The target is the ATP-dependent Clp protease adaptor protein ClpS from Chitinophaga, possibly a single domain of it: MDKMYNVHISGYREGKLPFVSLVKLLLKYKNMSLEDARATVDKVWARKPIAVEFTDLNTATEFSKSADEAGLNCIVNEQP

The starting nanobody, numbered sequentially along its chain, is: EVQLVESGGGLVQAGGSLRLSCVASGIILELNGMAWYRQPPGNERDWVATIFEEFSYVADSVKGRFTVSRDNAKNTLYLQMNSLEPEDTATYYCWDEDNDIWGQGTLVTVSS

Predicted structure:
Amino acid sequence: MDKMYNVHISGYREGKLPFVSLVKLLLKYKNMSLEDARATVDKVWARKPIAVEFTDLNTATEFSKSADEAGLNCIVNEQP
Amino acid sequence: EVQLVESGGGLVQAGGSLRLSCVASGIILELNGMAWYRQPPGNERDWVATIFEEFSYVADSVKGRFTVSRDNAKNTLYLQMNSLEPEDTATYYCWDEDNDIWGQGTLVTVSS
Repeated sequence: MDKMYNVHISGYREGKLPFVSLVKLLLKYKNMSLEDARATVDKVWARKPIAVEFTDLNTATEFSKSADEAGLNCIVNEQP
Repeated sequence: EVQLVESGGGLVQAGGSLRLSCVASGIILELNGMAWYRQPPGNERDWVATIFEEFSYVADSVKGRFTVSRDNAKNTLYLQMNSLEPEDTATYYCWDEDNDIWGQGTLVTVSS
């Protein structure tokens, strides 16, 4: 089994919800349908933490950096 | 150089309707994620609605009453507000998420 990495998104920084930015990132990196990406982002809007899985640390780091630039609070962890 | 200008606010009785407009210059609205936010007096700015491609989303508190749309030929974003309630009283702002640009706001006052 390959190692897995999570990008944990716990919230967003004040005044602006980067809804479209996060939807675009999910479509780009996770090959989600638009409906599924929207549902995922709704959890962040409701201030519910989410985790996005990756099999490659560099990809997880790129995603996390892009999400942080969009205003999301992100942490990358290796799964146990 | 990018500017967003809201209009259409005013005083309206509870149960009434208003249509807000946000005219954009320096960008092509069609290509961007666009949103409406509102700031009630003495409160923080709250998300109201977002439009991106063929999809639109509204906050639960306004679902069924507010509709976001755009006219790409006029480079204009709209917020149709129906069944207005006093708690909808706020300054309404449009936001271009891609450029992180806000309009100046338009005041909506809903009287009981």

All structures and changes in binding described here come from computation, not experiment.

The first mutant changes Phe55 to Leu and Tyr57 to Phe in the nanobody's CDR2, and it is a better predicted binder. Phe55 touched only the target's Leu34, whereas leucine also reaches Val23 and Arg38. Position 57 stays against the target's Arg38 and trades Phe19 for Val41. Nearby, the binder's Glu54 meets Leu34, and its Ser56 backbone hydrogen-bonds to Arg38. A smaller residue at 55 and a less polar ring at 57 may seat the loop better on this largely nonpolar helical surface. This mutant becomes the working design.

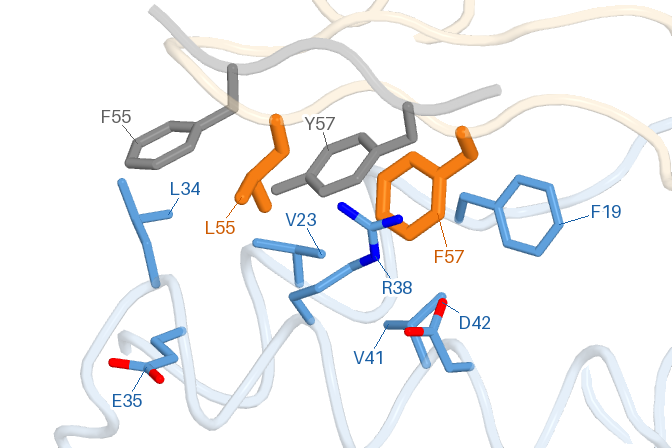
Phe55 to Leu and Tyr57 to Phe beside the target's Phe19, Val23, Leu34, Arg38 and Val41, with old side chains gray, new ones orange and target residues blue. In every panel, a dashed line is a polar contact in that particular model; the text counts only contacts that most of the models share.

With Leu29 to Ile in CDR1, Phe52 to Tyr in CDR2 and Asp98 to Glu in CDR3, predicted affinity falls. Position 29 has no steady contact either way, the ring at 52 still covers the target's Val20, Val23 and Lys24, and the acid at 98 still pairs with Lys24. The binder gains contacts with Lys16 and Leu17, but its residues 54, 55 and 57 lose Leu34, Arg38 and Val41, respectively. A looser CDR2 may be the cost, and the substitutions are dropped.

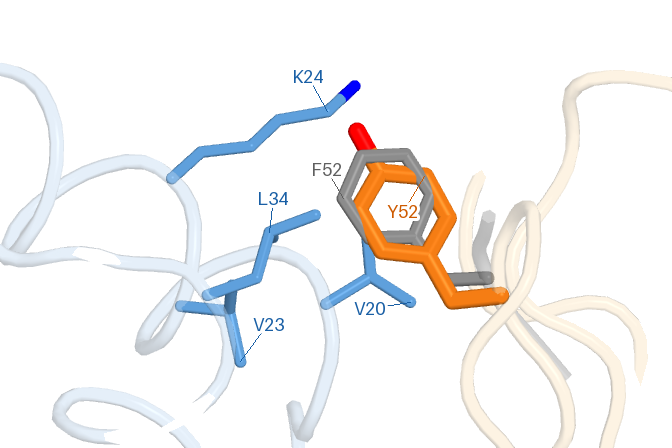
Phe52 to Tyr, with the target's Val20, Val23, Lys24 and Leu34.

Combining Leu55 to Met, Phe57 to Leu and, in CDR3, Asp100 to Pro is predicted to be harmful. The mutant has no reliable docked structure, so its contacts are unknown. It gives up a branched side chain on the target's Val23 and Leu34, a ring on Arg38 and Val41, and a salt bridge from the binder's Asp100 to Lys16. Any of these could matter.

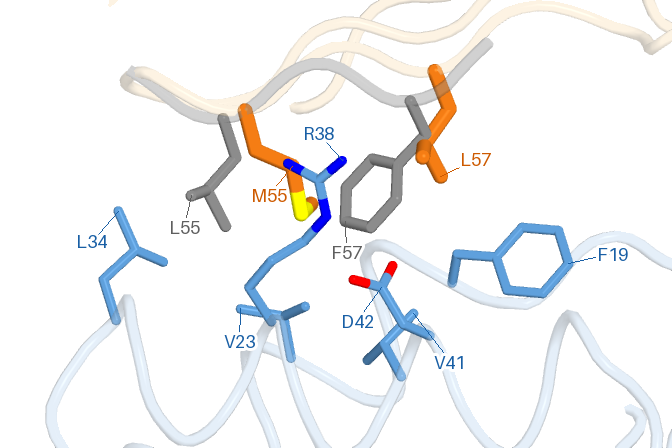
Leu55 to Met and Phe57 to Leu near the target's Phe19, Val23, Leu34, Arg38 and Val41.

Ile28 to Asp in CDR1, together with Leu55 to Phe and Ser56 to Thr, gives a poorer predicted binder. Position 28 holds no steady contact before or after. Phe55 again touches only the target's Leu34, and Thr56 lacks the backbone hydrogen bond to Arg38. The binder's Phe57 regains Phe19 but loses Val41, while Phe52 leaves Val23 and Glu54 leaves Leu34. Much of the first mutant's closer fit is undone.

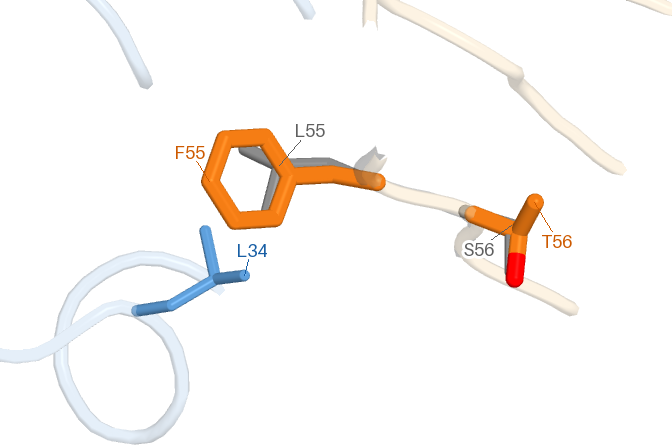
Leu55 to Phe and Ser56 to Thr beside the target's Leu34, with the old binder laid onto the new pose.

Predicted affinity also falls when Leu55 to Phe is paired with Ser56 to Asn. Once more, position 55 loses the target's Val23 and Arg38, position 56 loses its hydrogen bond, and the binder's Phe52 slips off Val23. The recurring pattern suggests that a ring at 55 holds the loop away from the target, although a larger residue at 56 could contribute.

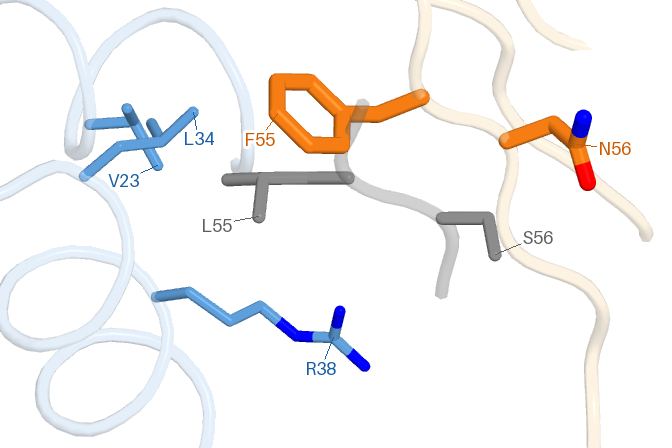
Leu55 to Phe and Ser56 to Asn, with the target's Val23, Leu34 and Arg38.

Changing Glu54 to Leu, Phe57 to Met and Asp98 to Asn is predicted to be harmful, and the binder cannot be placed with confidence. Glu54 lay against the target's Leu34, and Phe57 against Arg38 and Val41. Methionine lacks the flat face of a ring, and asparagine lacks the charge that paired position 98 with the target's Lys24, so there is more than one plausible cause.

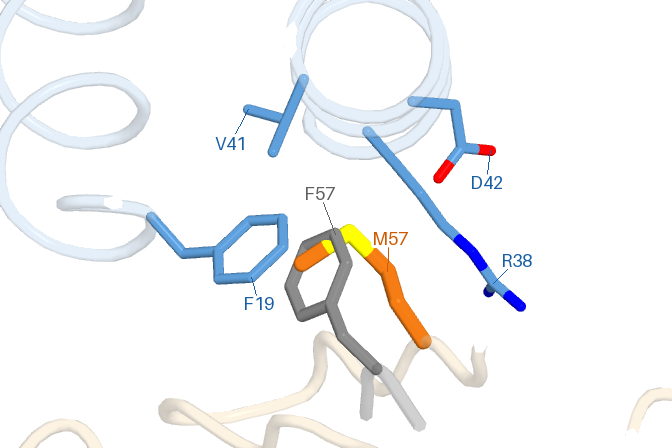
Phe57 to Met among the target's Phe19, Arg38, Val41 and Asp42.

A mutant carrying Leu55 to Asp, Ser56 to Thr and Asp98 to Asn is a far poorer predicted binder, with no dependable pose. Aspartate puts a charge where leucine covered the target's Val23 and Leu34, and shedding water there is probably costly even with Arg38 nearby. The mutant also neutralizes the partner of the target's Lys24 and alters the residue whose backbone bonded to Arg38.

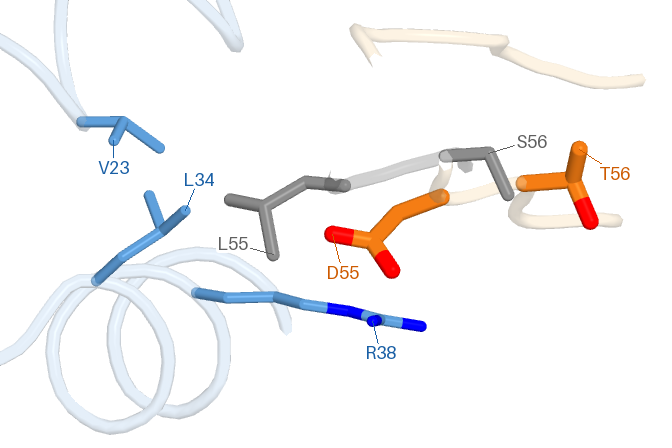
Leu55 to Asp and Ser56 to Thr next to the target's Val23, Leu34 and Arg38.

Next come Gly33 to Ala in CDR1, Phe52 to Tyr and Ser56 to Ala, and predicted affinity rises. Ala33 brushes the target's Lys24 as well as Val20, and Tyr52 keeps Val20, Val23 and Lys24. Ala56 retains the backbone hydrogen bond to Arg38, so that bond needs no serine hydroxyl. The binder's Phe57 adds Phe19 and Val20, while its Tyr37, Trp95 and Glu97 lose contacts with the target's Leu17, Lys16 and Pro18, respectively. Closer packing on the helices seems to outweigh those losses. All three substitutions enter the working design.

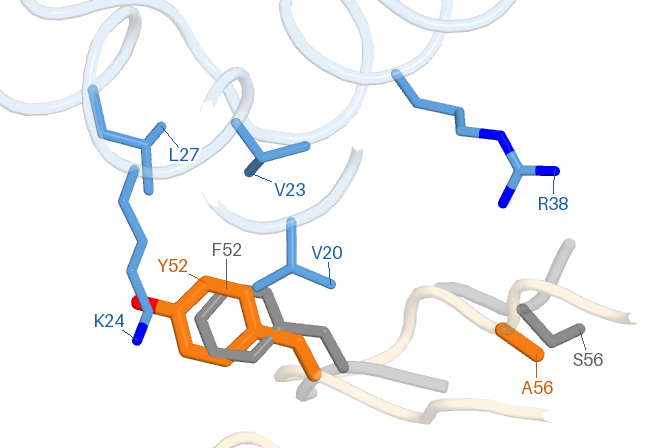
Phe52 to Tyr and Ser56 to Ala, with the target's Val20, Val23, Lys24, Leu27 and Arg38.

Substituting Thr50 to Val and Tyr52 to Val in CDR2, plus Asp98 to Tyr, is predicted to be very harmful. No trustworthy complex emerges. Thr50 rested on the target's Val20, and valine is similar in shape. At 52, however, valine is probably too short to span Val20, Val23 and Lys24, and tyrosine at 98 cannot replace the salt bridge to Lys24.

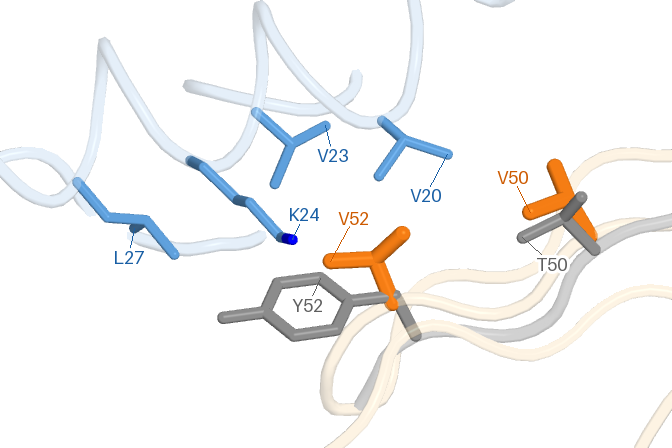
Thr50 to Val and Tyr52 to Val facing the target's Val20, Val23, Lys24 and Leu27.

Predicted affinity falls sharply with Ala33 to Ser, Leu55 to Thr and Asp98 to Glu, and the pose becomes uncertain. Ala33 only grazed the target, and glutamate preserves the charge at 98. Suspicion therefore rests mainly on threonine, which is shorter and more polar than the leucine that covered the target's Val23, Leu34 and Arg38.

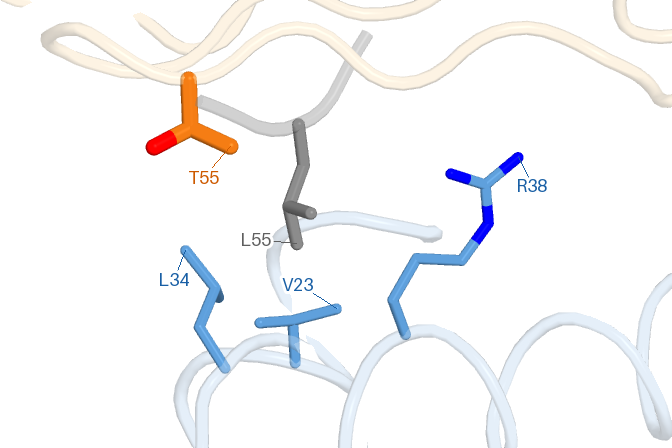
Leu55 to Thr beside the target's Val23, Leu34 and Arg38.

The combination of Ile28 to Asp, Glu53 to Leu in CDR2 and Asp98 to Glu is predicted to be helpful. Position 28 still has no steady contact, and Glu98 keeps the salt bridge to the target's Lys24. Position 53 lies on the target's Leu34 before and after, so the pattern of contacts does not explain the gain. Leucine is plausibly a better neighbor for Leu34 than a charged glutamate. All three are carried into the working design. Asp28 and Glu98, like Tyr52, appeared earlier in poorer predicted binders, a reminder that a combination does not settle the value of each part.

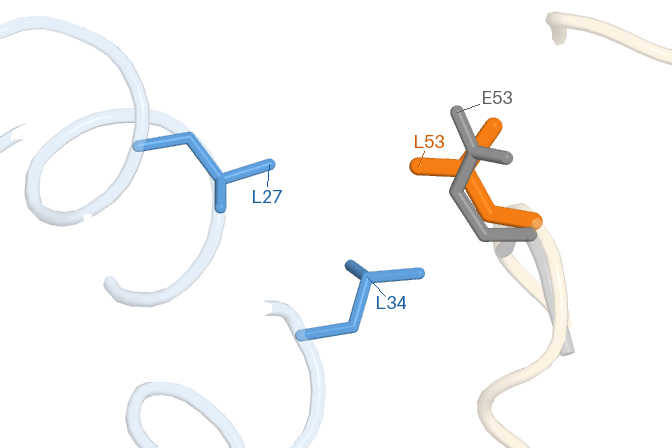
Glu53 to Leu, with the target's Leu27 and Leu34.

Leu53 to Phe, Phe57 to Leu and the CDR3 substitution Glu97 to Leu make a much poorer predicted binder, whose position on the target is unresolved. In the working design, Phe57 now reaches the target's Phe19, Val20, Arg38, Val41 and Trp45, a site that leucine is unlikely to fill. Glu97 had only a glancing contact with Val20, but the added bulk at 53, against Leu34, may share the blame.

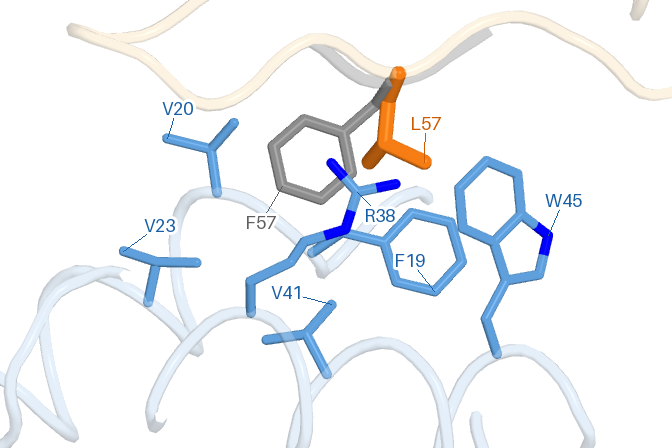
Phe57 to Leu among the target's Phe19, Val20, Val23, Arg38, Val41 and Trp45, with the mutant laid onto the earlier design's pose.

When Leu31 to Asn in CDR1 joins Tyr52 to Phe and Leu55 to Tyr, predicted affinity falls steeply and no convincing pose remains. Leu31 had no steady contact, and phenylalanine at 52 has already been seen to cover the same target residues as tyrosine. The likeliest difficulty is a large ring where leucine fitted among the target's Val23, Leu34 and Arg38.

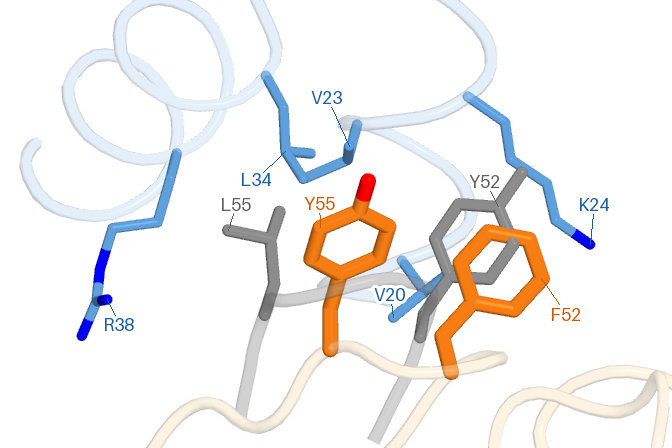
Tyr52 to Phe and Leu55 to Tyr near the target's Val20, Val23, Lys24, Leu34 and Arg38.

Three CDR2 substitutions, Tyr52 to Pro, Leu55 to Tyr and Val58 to Ile, are together predicted to be severely harmful. The docking is again unreliable. Proline removes the ring that lay across the target's Val20, Val23 and Lys24 and may distort the loop, while tyrosine may crowd position 55. Val58 made only light contact with the target's Trp45.

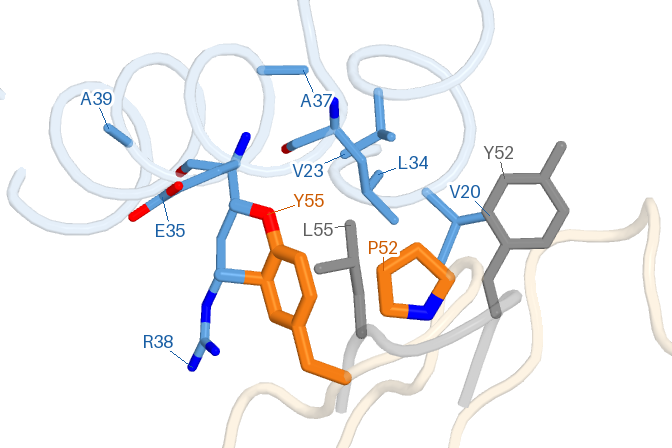
Tyr52 to Pro and Leu55 to Tyr, with the target's Val20, Val23, Leu34 and Arg38.

The mutant with Tyr52 to Phe, Leu53 to Trp and Phe57 to Met is a far poorer predicted binder and yields no credible complex. Tryptophan is much bulkier than the leucine that touched the target's Leu34. Methionine, though nonpolar, is narrow and flexible, and may cover the site between the target's Phe19, Val41 and Trp45 less well than a ring.

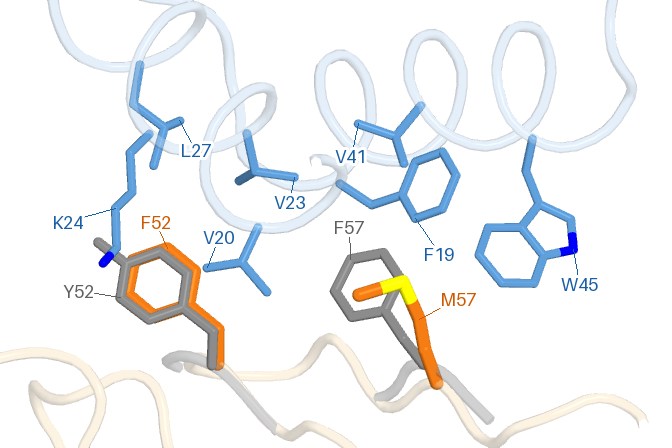
Tyr52 to Phe and Phe57 to Met facing the target's Phe19, Val20, Val23, Lys24, Val41 and Trp45.

Reverting Ala33 to Gly, Tyr52 to Phe and Leu55 to Phe makes predicted affinity fall a long way. Gly33 still skims the target's Val20 and Phe52 keeps the tyrosine's contacts, but Phe55 holds only Leu34. The binder shifts, regaining contacts with the target's Lys16, Leu17 and Pro18 while its Phe57 loses Val20, Val41 and Trp45. Those regained contacts appear to be a poor exchange for a well-seated Phe57.

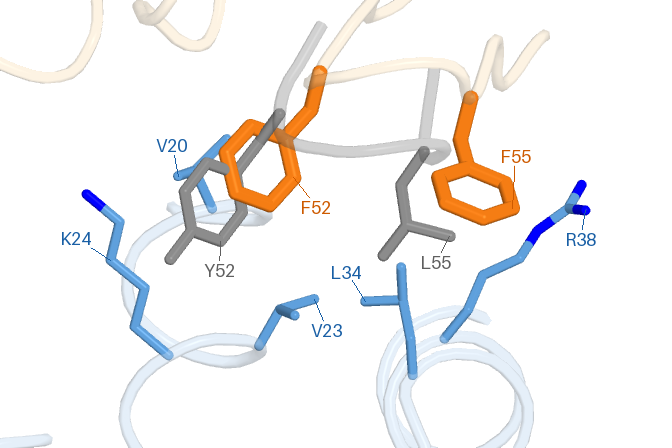
Tyr52 to Phe and Leu55 to Phe beside the target's Val20, Val23, Lys24, Leu34 and Arg38.

Introducing Tyr52 to Trp, Phe57 to Ser and Val58 to Ser is predicted to be very harmful, leaving the binding mode undetermined. Serine at 57 is too small and polar to replace a ring's packing on the target's Phe19, Val20, Arg38, Val41 and Trp45, which probably accounts for much of the loss. The larger ring at 52 and the change beside the target's Trp45 at 58 cannot be judged separately.

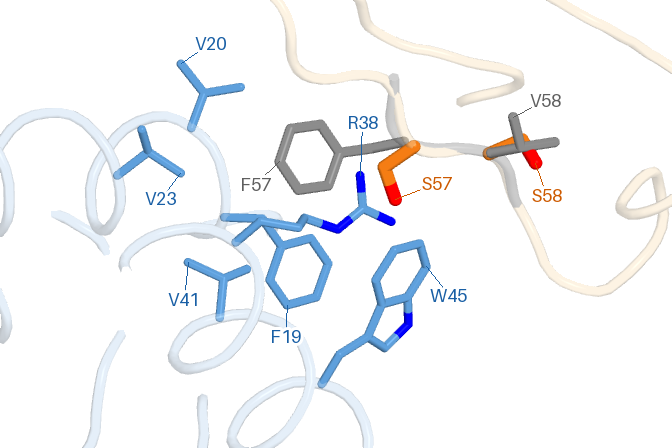
Phe57 to Ser and Val58 to Ser near the target's Phe19, Val20, Arg38, Val41 and Trp45, with the mutant laid onto the earlier design's pose.

The best design overall is the working design completed by Ile28 to Asp, Glu53 to Leu and Asp98 to Glu, which also carries Ala33, Tyr52, Leu55, Ala56 and Phe57. It is a far better predicted binder than the starting nanobody, with a moderately confident modelled interface. Its sequence is: EVQLVESGGGLVQAGGSLRLSCVASGIDLELNAMAWYRQPPGNERDWVATIYLELAFVADSVKGRFTVSRDNAKNTLYLQMNSLEPEDTATYYCWDEENDIWGQGTLVTVSS

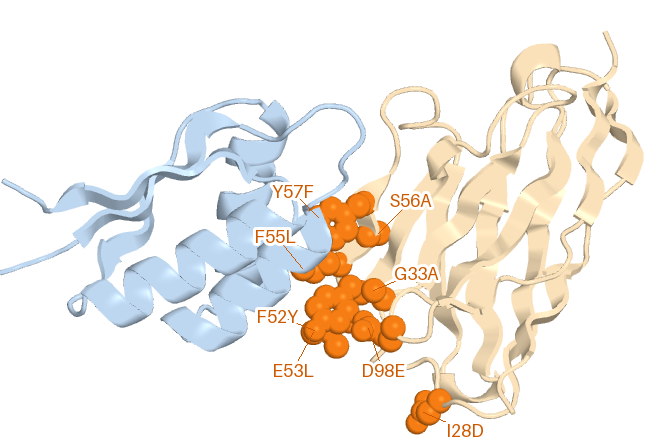
The whole final complex, with the target pale blue, the binder pale orange and side chains that differ from the start as orange spheres.

On this target, the predictions favor a largely nonpolar CDR2 fitted closely against the helices. They prefer phenylalanine at binder position 57, against the target's Phe19, Val20, Arg38, Val41 and Trp45, and leucine at 55, against Val23, Leu34 and Arg38. Between them, a small residue at 56, alanine or serine, is compatible with the backbone hydrogen bond to Arg38. Position 52 suits a single aromatic ring, tyrosine in the best design, across the target's Val20, Val23 and Lys24, and position 53 suits leucine beside Leu34. Outside CDR2, an acid at binder position 98 pairs with the target's Lys24, and the framework's Trp47 rests on Leu17 and Trp45.

The predictions disfavor replacing Leu55 with a ring, a polar residue or methionine, removing the ring at 52 or 57, enlarging 53 or 56, and neutralizing 98. Because every substitution came with others, these preferences are inferences, best supported where they recur, at binder positions 55 and 57.